# Mutations of a nanobody against a bacterial amidase domain

The target is an N-acetylmuramoyl-L-alanine amidase C-terminal domain-containing protein from the Bacillus cereus group.

Target sequence: VGGSQPTPPPNQKRNIVEVGGIGKENLAELVSALHSVKMTGNLNLKSDGYIYPVTEPTSDFQLKAFTEYLDRKGWVYTVK

Starting nanobody, numbered sequentially along the chain: QVQLVESGGGLVQAGGSLRLSCAASGRTSSLNSMGWFRQAPGKERESVAAIILIGDVTHYADSVKGRFTISRDNSKNTVYLQMNSLKPEDTAVYYCAASSRLAFDIEEYYDYWGQGTQVTVSS

The two are predicted to dock like this:
């Protein structure tokens, strides 16, 4: 299956990173990671017991730092 | 739209304690963060403590760690600031703030603000 992750064009602004459901036990670490780069967003606790973050990088640095973090954790995400 | 009402301020001797409360009303289900800021005369307003309402993850300014505790009740509409071992430099107007986003110590991310409550710590 060749599901390719979209590669953004150079210099295109990124506003939203949607993270797939994560267990509540990972919440403090996620919040700490967001705080370390001054990044904001919303945490959405759904009825299945998982948290579905929608985060808002405001710079290429924040986007790169956060997606590298998500990659290291192996968490699923979409950059919009 | 959210309204915030602080209470619990007052005059206290150094070494004493106070508990501030902040009651939120209105569309509170959209909130992700609440926090406390303070402004002393002649100084810029500064973050004191913040709480992420999902999971109760907290953040504190270094100057208050170990002395102040932010918490909330089970209704999730009221947050508290327990201030122990108070010092004269804690004298300030304390503001409750809330945000629909993760805001931490970043003042510009807070959308709603209370009117402030005076805390005065005498030596």
């Amino acid at each position: 299956v060749g599901g390719s992750q979209p590669t953004p064009p150079p210099n295109q602004k990124r506003n939203i990173v949607e993270v797939g459901g994560i267990g509540k036990e990972n919440l403090a670490e996620l919040v700490s990671a967001l705080h370390s780069v001054k990044m904001t967003g919303n945490l959405n606790l759904k009825s299945d017991g998982y948290i579905y973050p929608v985060t808002e990088p405001t710079s290429d640095f924040q986007l790169k730092a956060f997606t590298e973090y998500l990659d290291r954790k192996g968490w699923v995400y979409t950059v919009k | 739209q959210v309204q915030l009402v602080e209470s619990g301020g007052g005059l206290v001797q150094a070494g004493g304690s106070l508990r501030l409360s902040c009651a939120a009303s209105g569309r509170t289900s959209s909130l992700n963060s609440m926090g406390w800021f303070r402004q002393a005369p002649g100084k810029e307003r500064e973050s004191v403590a913040a709480i992420i309402l999902i999971g109760d993850v907290t953040h504190y300014a270094d100057s208050v760690k170990g002395r102040f505790t932010i918490s909330r009740d089970n209704s999730k509409n009221t947050v508290y600031l327990q201030m122990n071992s108070l010092k004269p430099e804690d004298t300030a107007v304390y503001y409750c703030a809330a945000s629909s986003r993760l805001a931490f110590d970043i003042e510009e991310y807070y959308d709603y603000w209370g009117q402030g409550t005076q805390v005065t710590v005498s030596s």

All structures and effects on binding described here are computed, not measured.

1. The first round makes two mutations in the binder's CDR2, I52→L and L53→F. I52 grazes target V31 and L43, while L53 has no consistent contact. Think of the pair as a predicted downgrade to binding. No reliable pose emerges, so the cause is unclear, and the starting design remains the parent.

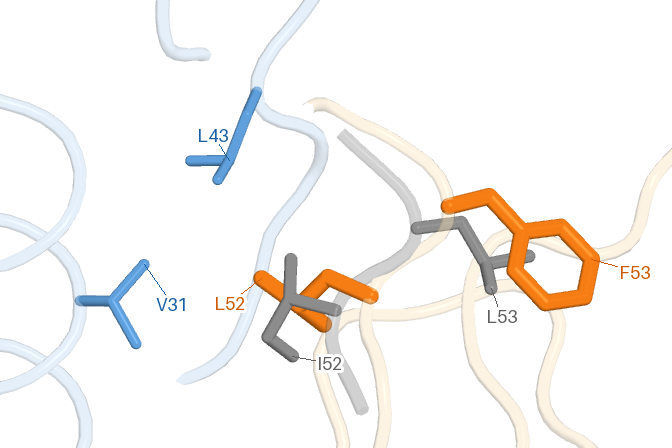
I52→L and L53→F beside target V31 and L43, with old side chains gray, new ones orange and target residues blue. Each close-up shows one of several predicted models, with close polar atoms joined by dashes; a bond that most other predictions lack is treated as absent in the text.

2. I54→F replaces a CDR2 side chain that rests against target L43. With this mutation installed, the binder is predicted to be inferior to the parent. The model cannot place it with confidence. A rigid ring may fit this spot less readily than a branched aliphatic group.

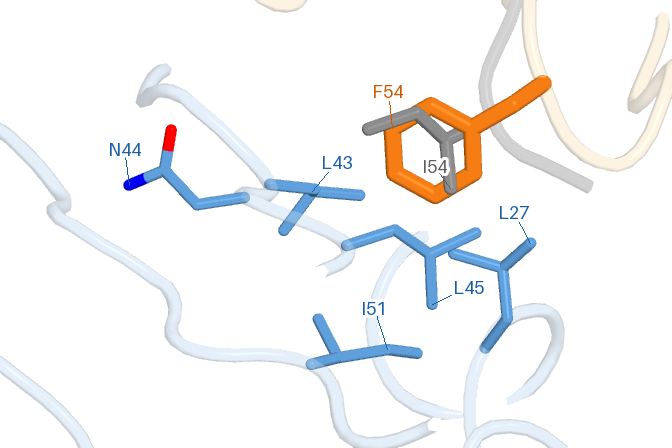
I54→F with target L27, L43, N44, L45 and I51.

3. Y109→Q alters a CDR3 residue that hydrogen-bonds to the backbone of target K38 and lies against T40. When it is modeled, the complex is about as stable as before, and the parent stands. Q109 makes no lasting contact, which suggests that the tyrosine's interactions contribute little in this design.

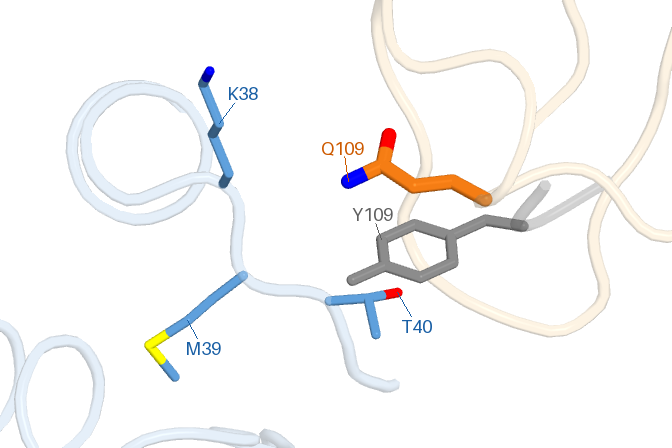
Y109→Q with target K38, M39 and T40.

4. This round combines I52→F, G55→D and Y109→F. In the parent, I52 brushes target V31 and L43, G55 brushes L27, and Y109 engages K38 and T40. The set amounts to a predicted downgrade and is dropped. It yields no dependable pose. Bulk or charge beside the target's hydrophobic residues could be responsible, but no single mutation can be blamed.

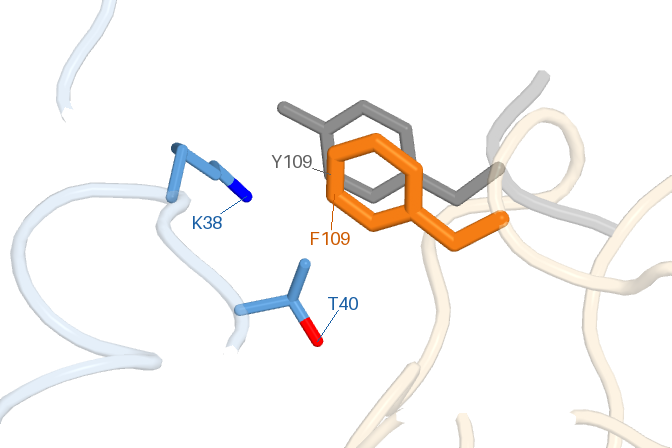
Y109→F with target K38 and T40.

5. S100→G removes a CDR3 side chain at a position that only skims target N42. With glycine installed, the binder is expected to be roughly equivalent, and the parent is retained. G100 skims N42 in the same way, so the serine hydroxyl appears dispensable.

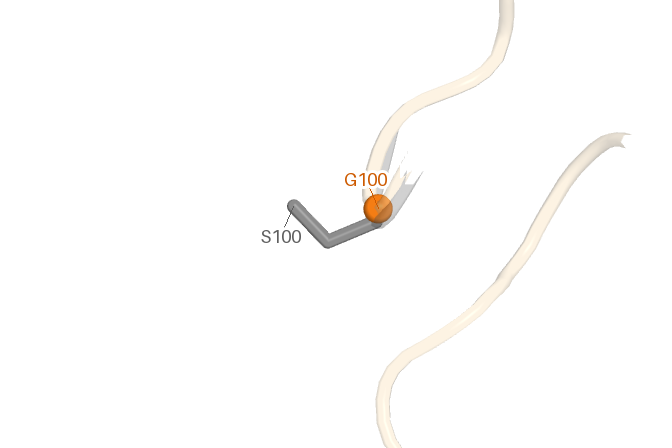
S100→G, with no target residue near enough to be drawn.

6. I52→N, I54→M and Y109→Q change the binder's light contact with target V31 and L43, its packing on L43, and its contacts with K38 and T40, respectively. When they are modeled, the complex is strongly destabilized, without a trustworthy pose, and the set is discarded. Because Y109→Q alone is neutral, suspicion falls on the CDR2 pair, which may disturb a hydrophobic surface.

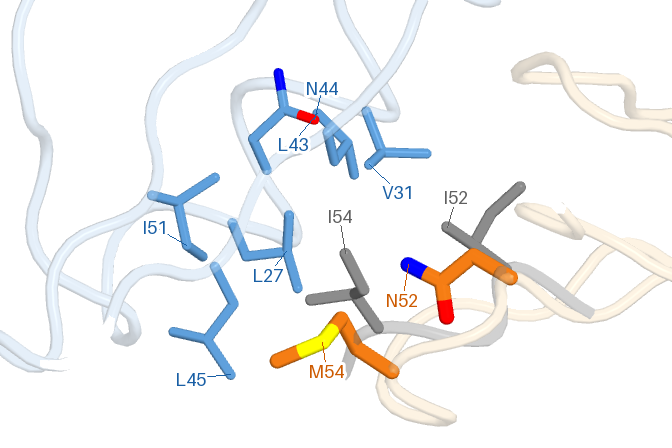
I54→M and I52→N, overlaid on the parent's pose, with target L27, V31, L43, N44, L45 and I51.

7. L102→F, F104→Y and Y109→F all lie in CDR3. L102 hydrogen-bonds through its backbone to target T40 and G41 and packs against G41 and L43. F104 covers target V31, L34 and H35, and Y109 meets K38 and T40. Think of the trio as a predicted upgrade to binding; it becomes the parent. F102 keeps both backbone bonds and spans target V31, L34, H35 and L43. Y104 retains V31 and H35, while F109 trades its hydrogen bond for packing along K38, M39 and T40. Binder I54 gains target I51, and binder D105 and I106 settle against H35 as H59 leaves it. Fuller burial of nonpolar surface probably explains the gain, though the mutations are not separated.

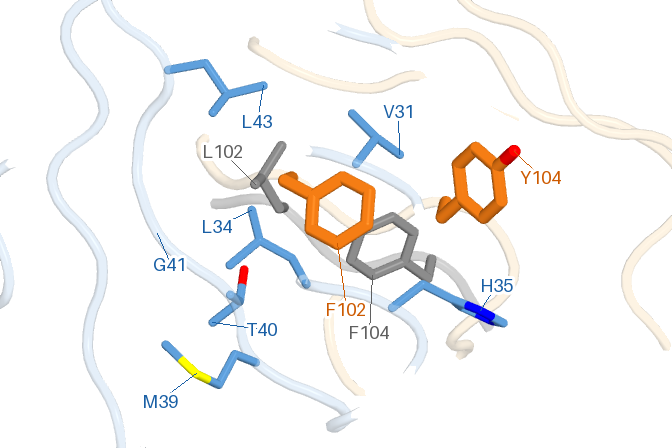
L102→F and F104→Y with target V31, L34, H35, M39, T40, G41 and L43.

8. The next mutations are S29→F, Y104→W and F109→D. S29, in CDR1, has no regular contact; Y104 lies on target V31 and H35, and F109 along K38 to T40. With these installed, the binder is predicted to be inferior, and they are set aside. F29 makes no steady contact either, W104 keeps the same partners, and D109 merely grazes T40. Lost packing at 109 plausibly outweighs a new salt bridge between binder R101 and target E56.

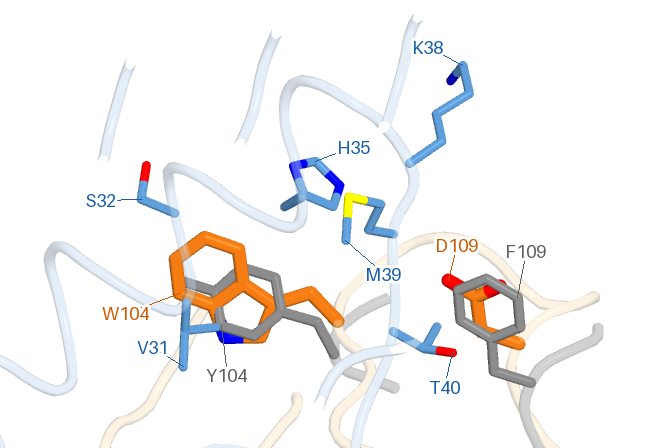
Y104→W and F109→D with target V31, S32, H35, K38, M39 and T40.

9. N32→F, I52→V and V57→N come together. N32 hydrogen-bonds to the backbone of target L43, I52 lightly touches L27, V31 and L43, and V57 rests on L27 and A28. When the set is modeled, stability is essentially unchanged, so the parent stays. F32 packs against L43, V52 brushes L27, and N57 keeps only A28. Binder I54 gains target L27 but loses L43 and I51, and F102 also loses L43. These gains and losses may cancel.

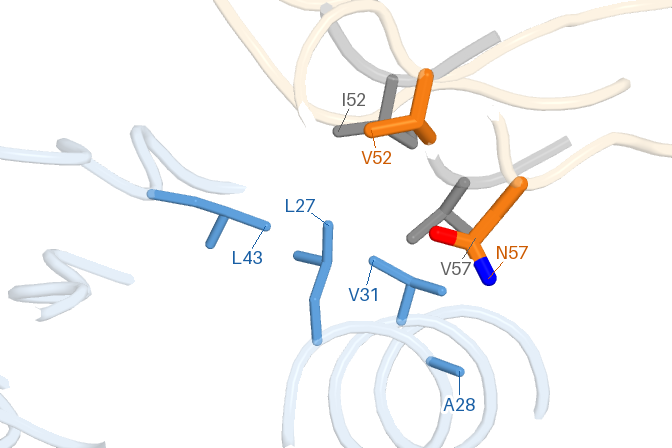
V57→N and I52→V with target L27, A28, V31 and L43.

10. S33→T adds a methyl group to a CDR1 residue with no consistent target contact. Think of it as a predicted upgrade, and it is carried forward. T33 likewise stays clear of the target, but binder I54 now reaches target L27. The effect seems indirect, perhaps because the branched side chain steadies neighboring loops.

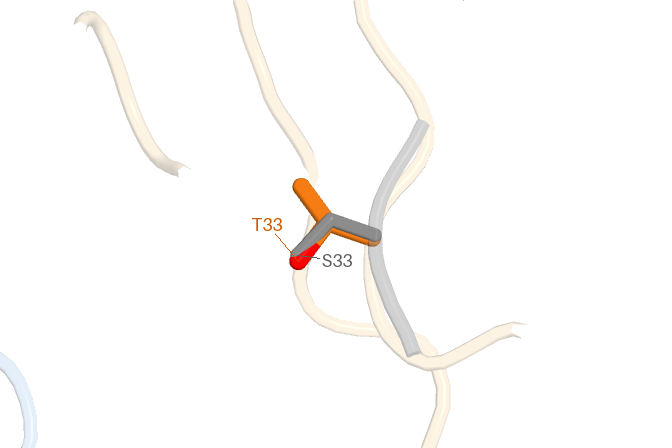
S33→T, with no target residue within drawing range.

11. S100→I and I106→T alter CDR3, where S100 skims target N42 and I106 packs against H35 and K38. With both installed, the binder is predicted to be superior and becomes the parent. I100 forms a backbone hydrogen bond with N42, whereas T106 has no stable contact. Binder N32 and I52 gain packing on target L43 and L27, respectively. A better-seated loop is a possible explanation, although neither mutation is tested alone.

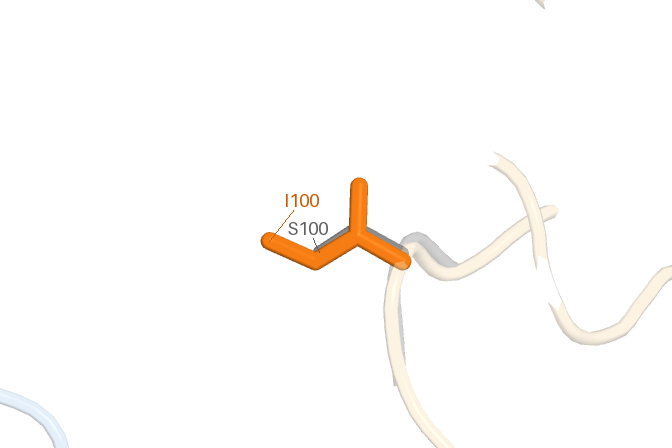
S100→I, with no target residue close enough to appear.

12. I100→R accompanies two reversions, F102→L and F109→Y. In the parent, I100 bonds to target N42, F102 spans V31, L34, H35 and L43, and F109 lines K38 to T40. When these mutations are modeled, the complex is greatly destabilized, and they are rejected. R100 loses the hydrogen bond. L102 keeps its backbone bonds but packs only on G41 and L43, and Y109 resumes its original contacts. Binder N32, I52 and I54 also lose packing, which suggests a general loosening.

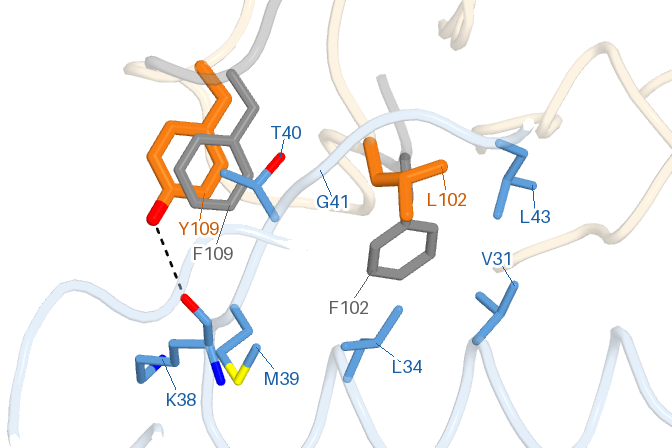
F102→L and F109→Y with target V31, L34, K38, M39, T40, G41 and L43.

13. F109→N substitutes a small amide for the ring lying along target K38, M39 and T40. Think of it as a large predicted downgrade; the parent is kept. N109 only brushes T40, and the hydrogen bonds from binder N32 to target L43 and from binder I100 to target N42 disappear. Unlike the dispensable tyrosine of round 3, phenylalanine here seems to brace the wider interface.

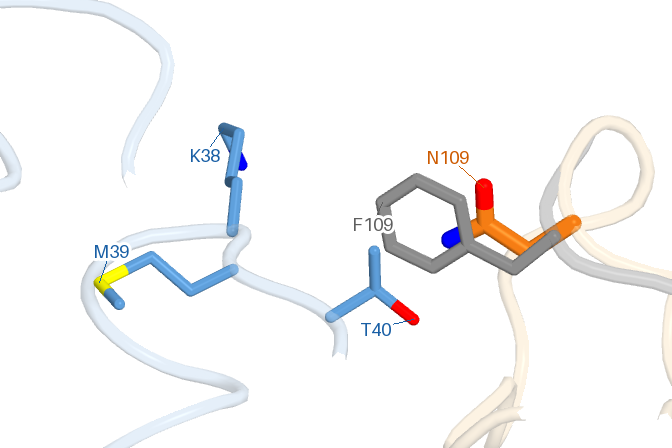
F109→N with target K38, M39 and T40.

14. F102→R changes the residue that covers target V31, L34, H35 and L43 and bonds through its backbone to T40 and G41. With arginine installed, the binder is expected to be far inferior, and the mutation is dropped. No convincing pose is found. Burying a charge in this largely nonpolar site is probably costly.

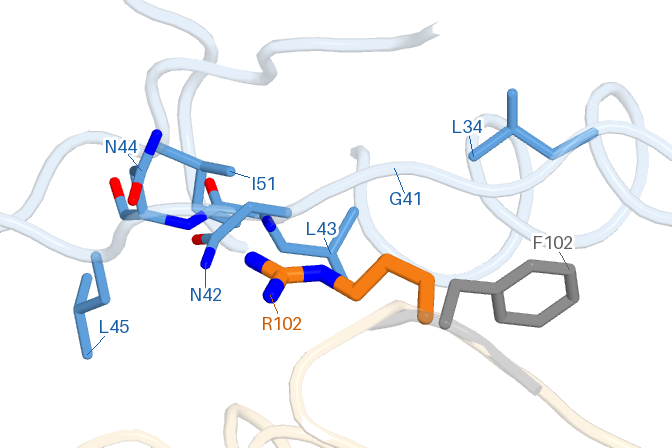
F102→R, overlaid on the parent's pose, with target L34, G41, N42, L43, N44, L45 and I51.

15. This round introduces F102→W, D105→N and F109→L. F102 occupies the site between target V31 and L43, D105 hydrogen-bonds to and packs against H35, and F109 lines K38 to T40. When the three are modeled, the complex is severely destabilized, leaving the parent in place. Tryptophan may be too large, but without a reliable pose the other mutations remain equally suspect.

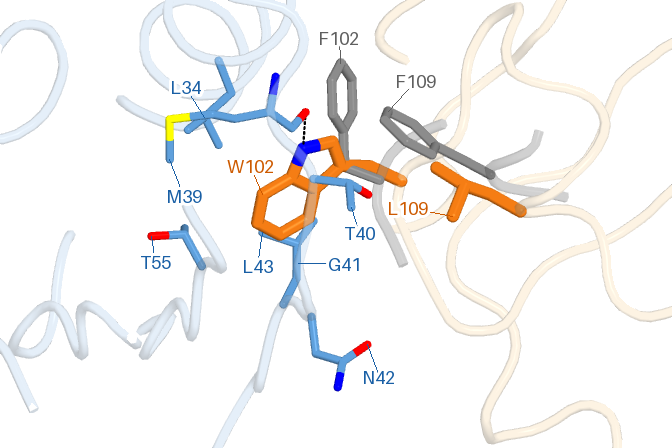
F102→W and F109→L with target L34, M39, T40, G41, N42, L43 and T55.

16. I52→W, I54→D and F102→N replace three nonpolar contacts. I52 touches target L27; I54 touches L27, L43, L45 and I51; and F102 touches V31, L34, H35 and L43. Think of the set as a major predicted downgrade, and it is not adopted. The binder cannot be positioned confidently. Polar groups at 54 and 102 likely suit their hydrophobic surroundings poorly, and W52 may add crowding.

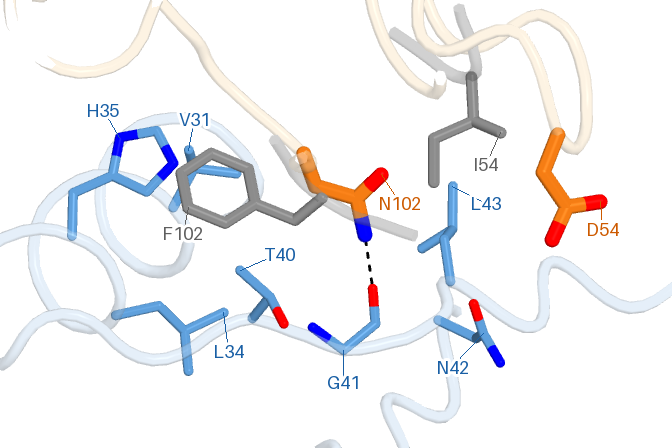
F102→N and I54→D with target V31, L34, H35, T40, G41, N42 and L43.

17. N32→S and R101→L are paired. N32 packs against target L43 and hydrogen-bonds to its backbone, while R101 lies on T40 and G41. With both installed, the binder is predicted to be much inferior, and the parent stands. S32 makes no steady contact, L101 shifts to G41 and N42, and binder I100 loses its bond to N42. Weaker anchoring along this target loop is a likely cause, though either mutation could be responsible.

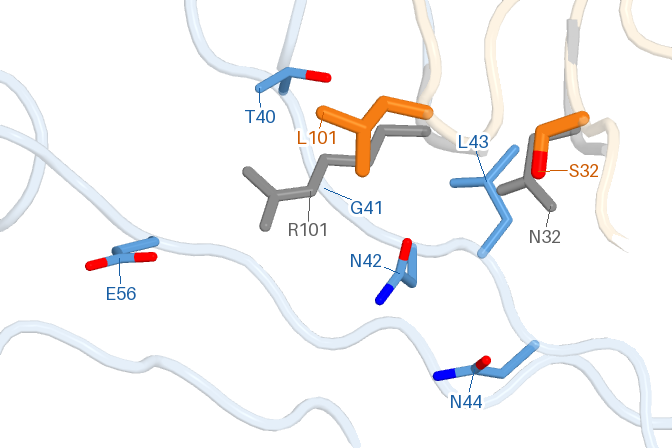
R101→L and N32→S with target T40, G41, N42, L43, N44 and E56.

The best design overall comes from round 11 and carries S33→T, S100→I, L102→F, F104→Y, I106→T and Y109→F. It is predicted to bind far better than the starting nanobody, with moderate confidence in the modeled interface.

Final sequence: QVQLVESGGGLVQAGGSLRLSCAASGRTSSLNTMGWFRQAPGKERESVAAIILIGDVTHYADSVKGRFTISRDNSKNTVYLQMNSLKPEDTAVYYCAASIRFAYDTEEFYDYWGQGTQVTVSS

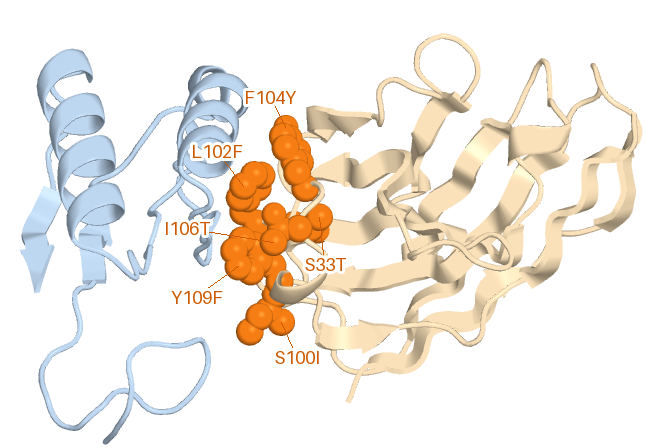
The final complex, with the target pale blue, the binder pale orange and side chains that differ from the start as orange spheres.

The predictions favor a binder that covers the target's hydrophobic helical face while hydrogen-bonding to the loop from T40 to L43. Binder position 102 does both, and phenylalanine suits it best among the residues tried. Phenylalanine is also favored at 109, along target K38 to T40. The best design places an aromatic ring at 104 over target V31 and H35, aspartate at 105 against H35, and aliphatic residues at 52, 54 and 57 around target L27. Binder N32, I100 and R101 secure the target loop, although N32 and V57 can be replaced as part of a neutral combination. Threonine at 33 appears to help indirectly. The predictions argue against charged or polar side chains at 102, small polar ones in place of F109, and phenylalanine at 54. Large rings at 52 and tryptophan at 102 are also doubtful, but they are tested only alongside other mutations.